# Designing a minibinder against a bacterial HTH hxlR-type protein

The target was a bacterial HTH hxlR-type domain-containing protein.

Target sequence: MTKVKESSTNQLNKKLALNVCPVTYTIEKIGGRWKPLIIYNLLSGKKRYSELRRLIPAITEKMLIQQLKQLEADKLIERKALPVVPPFVEYNLSSSGLKLKNVLDAMVLWADFCRDGKQVK

Starting binder sequence: MELSNEELKEKIKNFYATLILLLDEDGYEDLYDNAVKTFEKNPSFYSIADDVSPEVYEEAKKNPKGKEILDRILKYVEEKL

Backbone model:
């Protein structure tokens, strides 16, 4: 039996969040500055790793790689390594990842509502 | 205009370090052979590879299988240059 890091505080916190609240579940899957932006750029179709780098120039390469691996582990994106010379890697949204379009659209609607009016201190 | 040997080695290093980080270890098994085939057929391909920060290479080396493949690729390229 493969041993998982059971004593990790970070892992324990993630398990508790996933079991308690649907909003917390979603934040654990797509929260942060970069994951929604990566998903947004994949809504238009599959992209190579280098294309995602160019579409999100503010992200570091280390962070982009980390975010992609986390999204893949959560089954929100799929990775395809093509058996060609030279090899390259493509990413696309999974079926569950595609359903996040509705979440992102709602985020846009809320942001547009907030930005249309003057902000009161 | 042709890259210097050192520039070409750097591009090859960065290209495969990135693949090491993106792939699972079972995706490594053909990387060395594909690197050799690419270098022999069209080494100028690497001249268009994106530059990456040095931390990508250092991160890739933390995986022992990744480090071994990178070392083999770079040894092969050094031998041919």
């Amino acid at each position: 039996m493969t041993k998982v890091k059971e004593s990790s505080t970070n892992q324990l916190n993630k398990k508790l969040a996933l079991n308690v609240c649907p909003v917390t579940y979603t934040i654990e899957k797509i929260g942060g500055r970069w994951k929604p932006l990566i998903i947004y750029n994949l809504l238009s179709g599959k992209k190579r790793y280098s294309e995602l780098r160019r579409l999100i120039p503010a992200i570091t390469e280390k962070m982009l790689i980390q975010q992609l691996k986390q999204l893949e582990a959560d089954k929100l994106i799929e990775r395809k390594a093509l058996p060609v010379v030279p090899p390259f890697v493509e990413y696309n949204l999974s079926s569950s990842g595609l359903k996040l379009k509705n979440v992102l659209d709602a985020m846009v609607l809320w942001a547009d509502f907030c930005r249309d009016g003057k902000q009161v201190k | 205009m042709e890259l210097s040997n050192e520039e070409l080695k750097e591009k090859i290093k960065n290209f495969y370090a990135t693949l090491i980080l993106l792939l699972d270890e079972d995706g490594y098994e053909d990387l060395y052979d594909n690197a050799v085939k690419t270098f022999e057929k069209n080494p100028s391909f690497y001249s268009i590879a994106d530059d990456v920060s040095p931390e990508v290479y250092e991160e890739a080396k933390k995986n022992p299988k990744g480090k071994e493949i990178l070392d083999r690729i770079l040894k092969y390229v050094e031998e041919k240059l």

All structures and changes in binding described here were predicted by computer, and none was measured.

1. L21V, in the binder's first helix, ranked about the same as the starting design, which was kept. Like leucine, valine rested against the target's Ile65 and hydrogen-bonded through its backbone to the target's Lys69, so the shorter side chain appeared sufficient. Elsewhere, binder Val52 lost its contact with target Glu61.

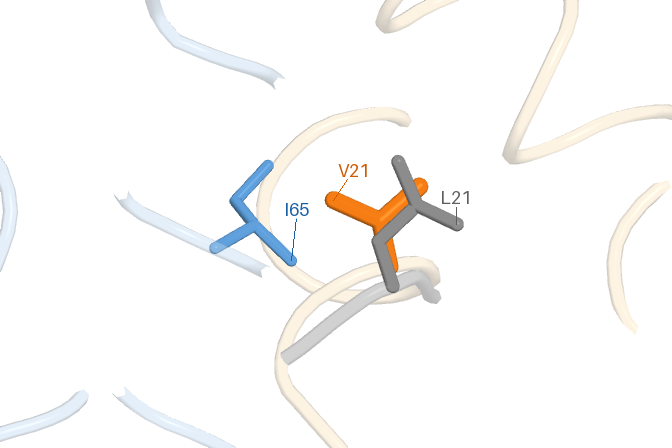
L21V beside target Ile65, with the old side chain in gray, the new one in orange and the target's residues in blue. The close-ups each come from a single predicted structure, whose polar contacts are dashed; the description keeps to bonds found in a majority of the models.

2. L23D, in the loop after the first helix, was computed to be unfavorable and was dropped. Leucine had only grazed the target's Lys69, Arg79, Ala81 and Val89. Aspartate formed a salt bridge with Arg79, but the binder's Asp24 lost its own bridge to that arginine. The variant may simply have traded one ion pair for another while placing a charge near nonpolar side chains.

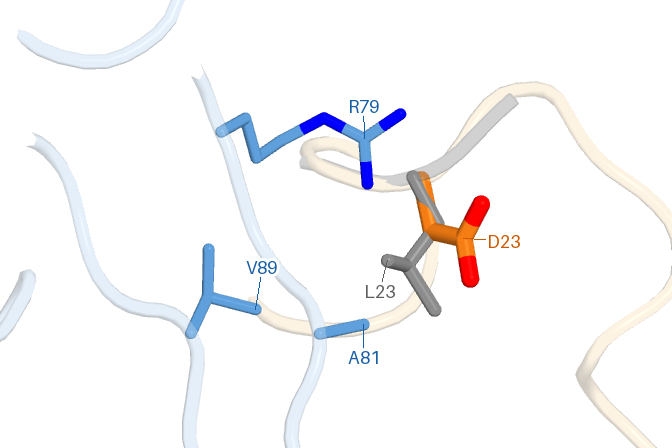
L23D with target Arg79, Ala81 and Val89.

3. L22V ranked worse. At the end of the first helix, leucine had nestled against the target's Tyr49, Ile65 and Val89, with a backbone hydrogen bond to target Arg79. The valine variant could not be placed reliably on the target. One carbon shorter and less suited to a helix, valine probably filled this hydrophobic patch poorly, and leucine stayed.

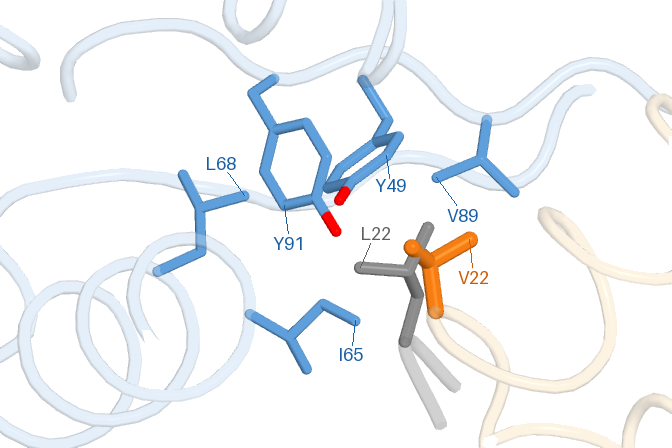
L22V among target Tyr49, Ile65, Leu68, Val89 and Tyr91.

4. E59F, in the fourth helix, left the ranking essentially unchanged and was not kept. Glutamate had made only a glancing contact with the target's Lys62, whereas phenylalanine lay against it. An aromatic ring can cover the hydrocarbon part of a lysine, but here that brought no predicted benefit.

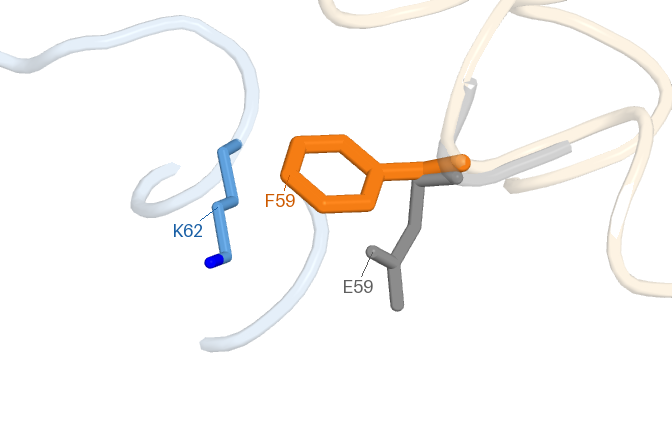
E59F next to target Lys62.

5. D50E, in the loop before the fourth helix, was computed to be neutral. Aspartate had formed a salt bridge with the target's Arg53, and the longer glutamate reached both Arg53 and Arg54. Binder Phe15 also gained a contact with target Pro86. The extra ion pair may have been worth little in competition with water, and aspartate was retained.

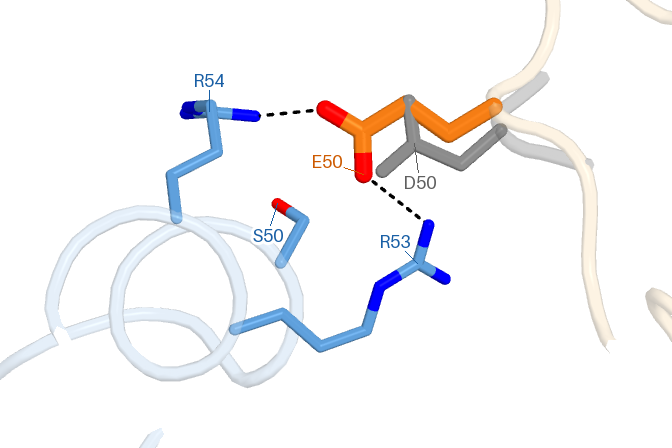
D50E with target Ser50, Arg53 and Arg54.

6. L23P ranked far worse and was discarded. Leucine's light contacts around the target's Ala81 and Val89 gave way to a complex with no dependable arrangement. Losing so little contact seemed unlikely to explain so large a drop. More plausibly, proline's rigid ring and missing amide hydrogen distorted the backbone between the binder's Leu22 and Asp24, both of which engaged the target.

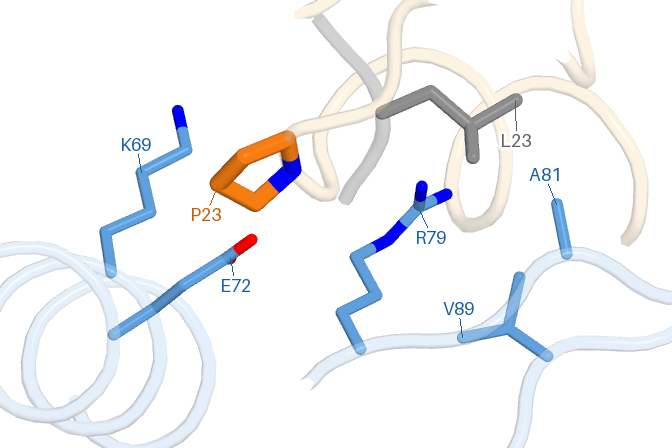
L23P with target Lys69, Glu72, Arg79, Ala81 and Val89.

7. L31D, in the second helix, was computed to be strongly unfavorable and was set aside. Leucine had only brushed the target's Pro87, yet with aspartate the binder's position became uncertain. The direct contact did not explain this. Leucine may have supported the binder's own fold, or a charge may have been costly so near a nonpolar surface.

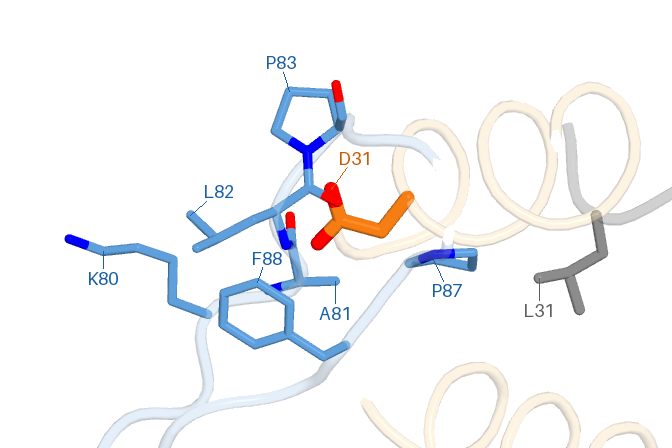
L31D, laid onto the earlier design's pose, with target Lys80 through Pro83, Pro87 and Phe88.

8. V52A ranked better and became the best design so far. In the loop before the fourth helix, valine had pressed against the target's Glu61, while alanine only skimmed Glu61 and target Arg53. Removing a branched, nonpolar group from beside a carboxylate may have eased crowding or let the loop settle, a reminder that a contact need not be helpful.

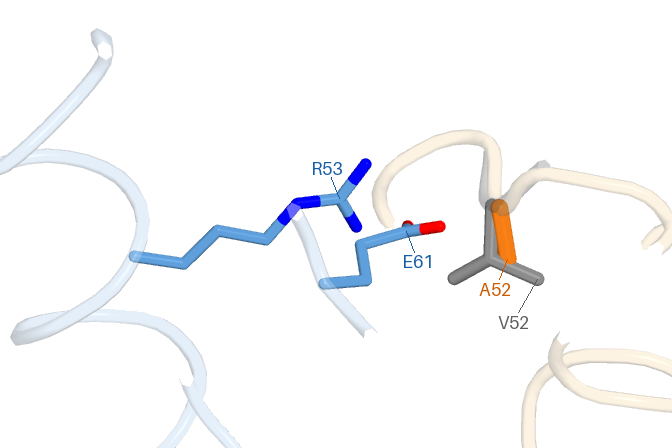
V52A with target Arg53 and Glu61.

9. S53D, in the same loop, was computed to be favorable and was carried forward with V52A. Serine had hydrogen-bonded to the target's Glu61 through both side chain and backbone. Aspartate kept the backbone bond, lay against Glu61, hydrogen-bonded to that residue's backbone and added a salt bridge to target Arg53. These gains apparently outweighed the cost of bringing its negative charge close to Glu61.

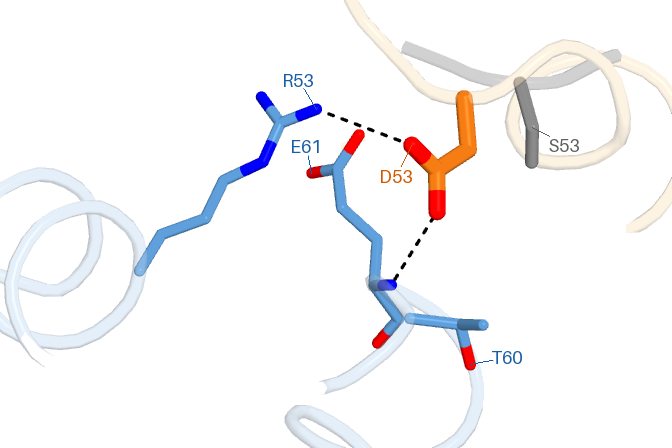
S53D with target Arg53, Thr60 and Glu61.

10. D24L+N34S+K37R ranked far worse, and none of the three was kept. The binder's loop residue Asp24 had formed the salt bridge to target Arg79, while Asn34 and Lys37 in its second helix had touched target Pro87 and Val85, respectively. No trustworthy complex emerged for the variant. Removing the charge at position 24 was a plausible cause, but its effect could not be separated from the others.

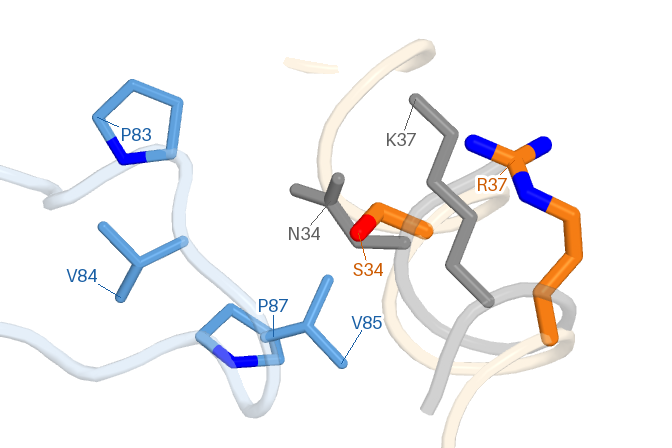
N34S and K37R with target Pro83, Val84, Val85 and Pro87.

11. With L21Y, the design ranked worse, so leucine remained. Tyrosine preserved the contact with target Ile65 and the backbone hydrogen bond to target Lys69, and it also leaned on that lysine. Binder Asn34 gained a contact with target Val85, as did binder Glu55 with target Lys62. These additions did not account for the decline, although the ring may have been too bulky for a site that accepted leucine and valine.

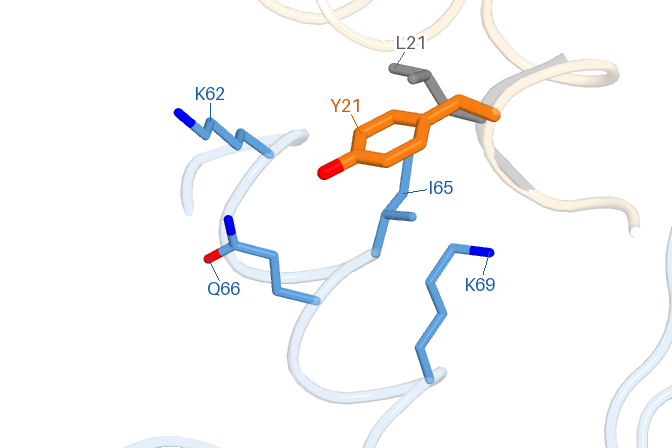
L21Y with target Lys62, Ile65, Gln66 and Lys69.

12. K37E+F45M+E55N, spread over the second, third and fourth helices, was computed to be unfavorable and was dropped. Binder positions 37 and 45 still met the target's Val85 and Pro86, respectively, and binder Phe15 gained a contact with Pro86. Position 55 lost its faint touch on target Lys62. With the contacts so similar, no single substitution stood out as the cause.

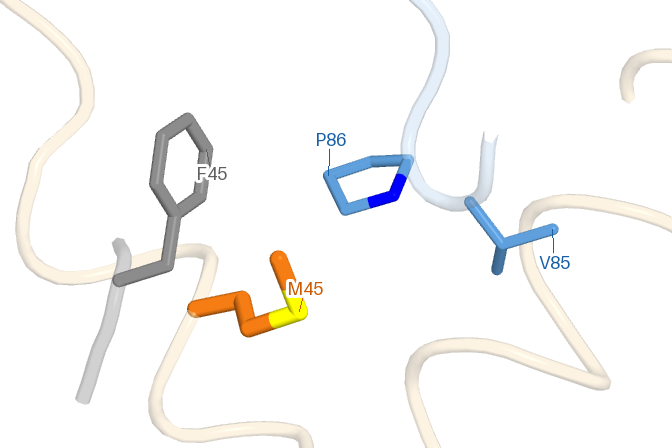
F45M beside target Val85 and Pro86.

13. N34A made no appreciable difference to the ranking, and the best design so far stood. Alanine sat against the target's Pro87 as asparagine had, while binder Leu31 settled onto Pro87 and binder Thr38 onto target Val85. The amide side chain seemed dispensable in this setting.

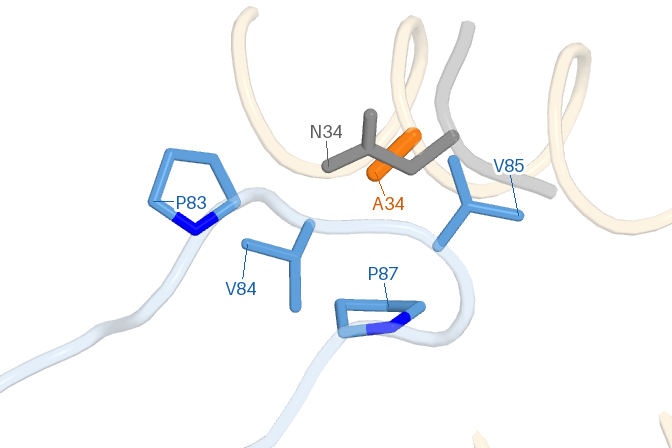
N34A with target Pro83, Val84, Val85 and Pro87.

14. L23W ranked better and joined V52A and S53D. Leucine's firm contact at this stage had been with the target's Val89, whereas tryptophan spread across target Ala81, Leu82, Pro83, Pro87, Phe88 and Val89. Binder Leu31 also closed on Pro87, and binder Asn34 met Pro83 and hydrogen-bonded to its backbone, though binder Glu59 lost a salt bridge to target Lys62. The broad indole probably covered a nonpolar surface that leucine had left mostly bare.

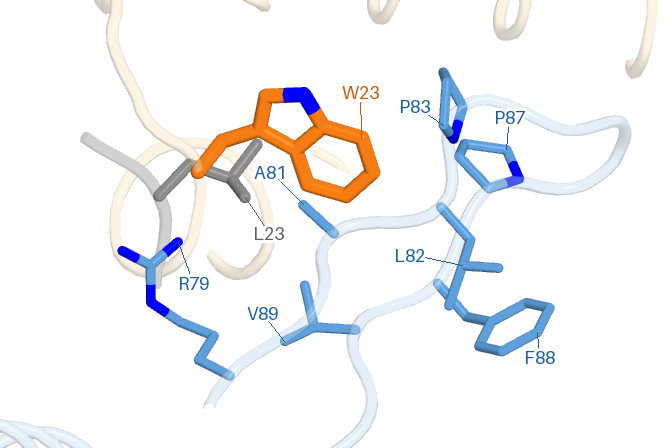
L23W with target Arg79, Ala81 through Pro83, and Pro87 through Val89.

15. L19D+T38F+E55Q was computed to be highly unfavorable and was discarded. The binder's Leu19, Thr38 and Glu55 had rested on the target's Pro87, Pro86 and Lys62, respectively, and the variant had no convincing placement. A charge in the first helix facing one proline, or a large ring crowding the other, could each have been disruptive, but this variant could not distinguish them.

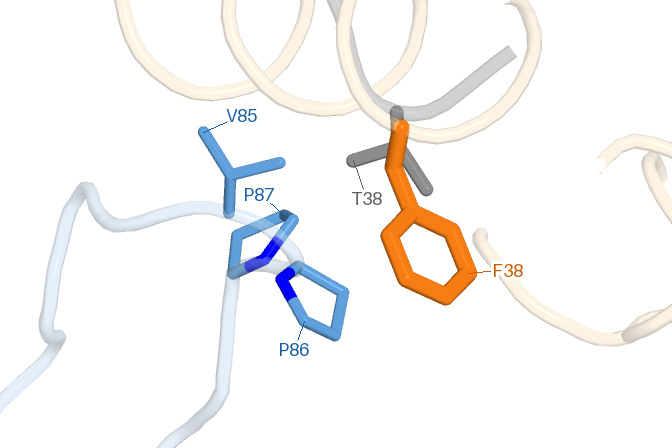
T38F with target Val85, Pro86 and Pro87.

16. G27E+N34A+K41E ranked better, and all three were carried forward. Binder loop position 27 made no lasting target contact before or after, and Glu41 in the second helix gained just a slight touch on target Val85. Ala34 stayed against target Pro83 and Pro87 but gave up asparagine's hydrogen bond to the Pro83 backbone and its contacts with target Val84 and Val85. Binder Asp30 and Thr38 picked up Pro83 and Val85, respectively, while binder Trp23 lost target Phe88. Because N34A alone had been neutral before tryptophan was introduced, and the other two were untested alone, the gain could be credited only to the set.

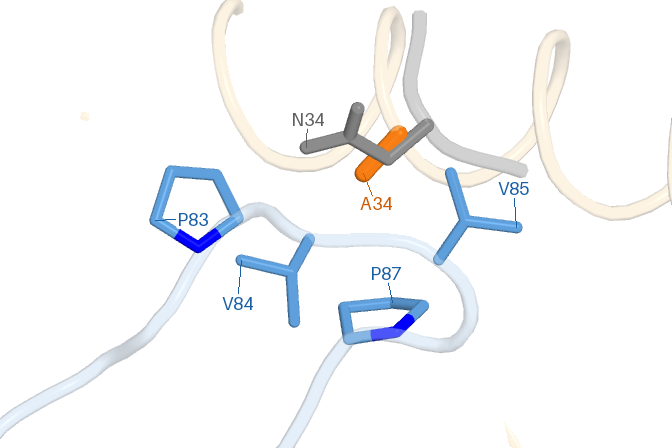
N34A alongside target Pro83, Val84, Val85 and Pro87.

17. W23L was computed to be unfavorable, so tryptophan stayed. Its broad coverage of target Ala81, Leu82, Pro83, Pro87 and Val89 shrank to leucine's marginal contacts. A new salt bridge from binder Glu27 to target Arg79 and a contact from binder Glu59 to target Lys62 did not compensate. The reversal supported the idea that the large ring still mattered in its altered surroundings.

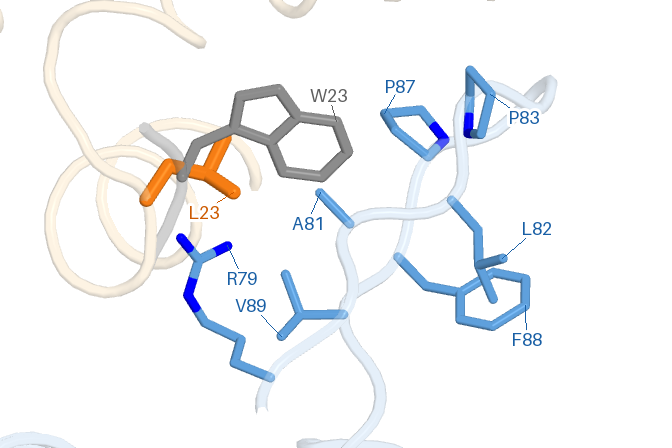
W23L with target Arg79, Ala81 through Pro83, and Pro87 through Val89.

18. T18V+W23Y+V36I ranked about level with the best design so far and was not adopted. Binder Tyr23 lay against target Ala81 and Val89, exchanging tryptophan's wider coverage for hydrogen bonds to the backbone of target Leu82 and Phe88. In the first helix, Val18 kept threonine's contact with target Tyr49 but lost its hydrogen bond to target Glu61, while position 36 in the second helix stayed off the interface. Binder Glu27 and Glu59 again engaged target Arg79 and Lys62, and binder Leu22 lost its backbone bond to Arg79. Tyrosine looked like a workable alternative, though the accompanying substitutions could have masked a difference.

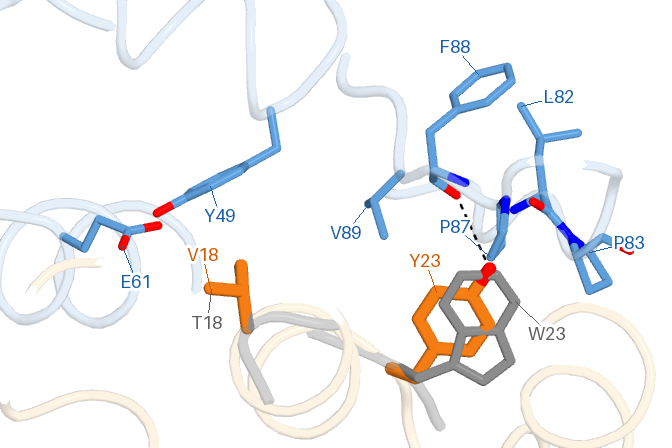
W23Y and T18V with target residues including Tyr49, Glu61, Leu82, Phe88 and Val89.

19. T38I ranked far worse, and threonine was retained. It had fitted against the target's Val85 and Pro86, but with isoleucine the prediction could not settle on a bound arrangement. Although those neighbors were nonpolar, there may have been no room for a larger side chain, or the hydroxyl may have played a structural role. Either reading also fitted the variant containing T38F.

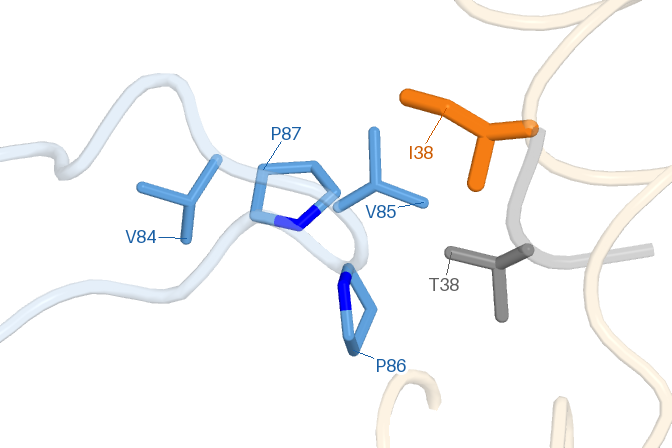
T38I with target Val84, Val85, Pro86 and Pro87.

The best design overall came from variant 16 and carried L23W+G27E+N34A+K41E+V52A+S53D. It ranked far better than the starting design, and its interface was predicted with confidence.

Final binder sequence: MELSNEELKEKIKNFYATLILLWDEDEYEDLYDAAVKTFEENPSFYSIADDADPEVYEEAKKNPKGKEILDRILKYVEEKL

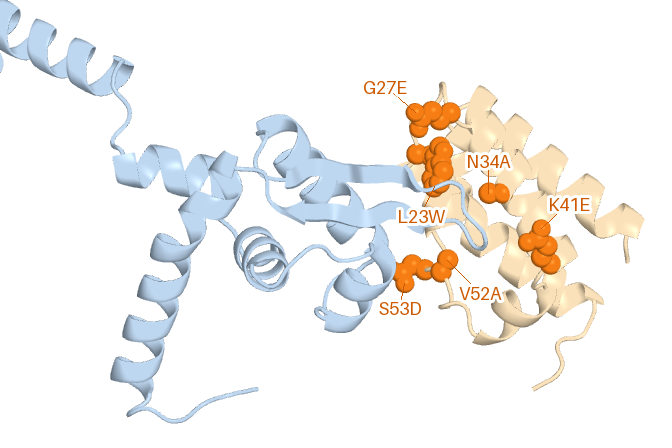
The whole final complex, with the target in pale blue, the binder in pale orange and the side chains that differ from the start as orange spheres.

Taken together, the predictions favored a binder that covered the target's nonpolar stretch from Ala81 to Val89. That called for a large aromatic residue at binder position 23, with tryptophan best supported and tyrosine a possible substitute. Around it, the binder's Phe15, Tyr16, Leu19, Leu31 and small Ala34 gathered at target Pro87, while its Lys37, Thr38 and Phe45 lined target Val85 and Pro86. On the patch formed by target Tyr49, Ile65 and Val89, the predictions preferred leucine at binder position 22, with a modest aliphatic side chain at 21.

The favored polar contacts set acidic binder residues against target arginines: Asp24 with Arg79, Asp50 with Arg54 and Asp53 with Arg53. A small residue suited binder position 52, beside target Glu61.

The predictions argued against aspartate at binder positions 23 and 31, proline at 23, a shorter side chain at 22, and added bulk at 21 or especially 38. Replacing the binder's Leu19 or Asp24 also looked risky, though each was tested only alongside other substitutions. Extra contacts from binder positions 50 and 59 brought no predicted gain, so the fit of each side chain appeared to matter more than how many target residues it touched.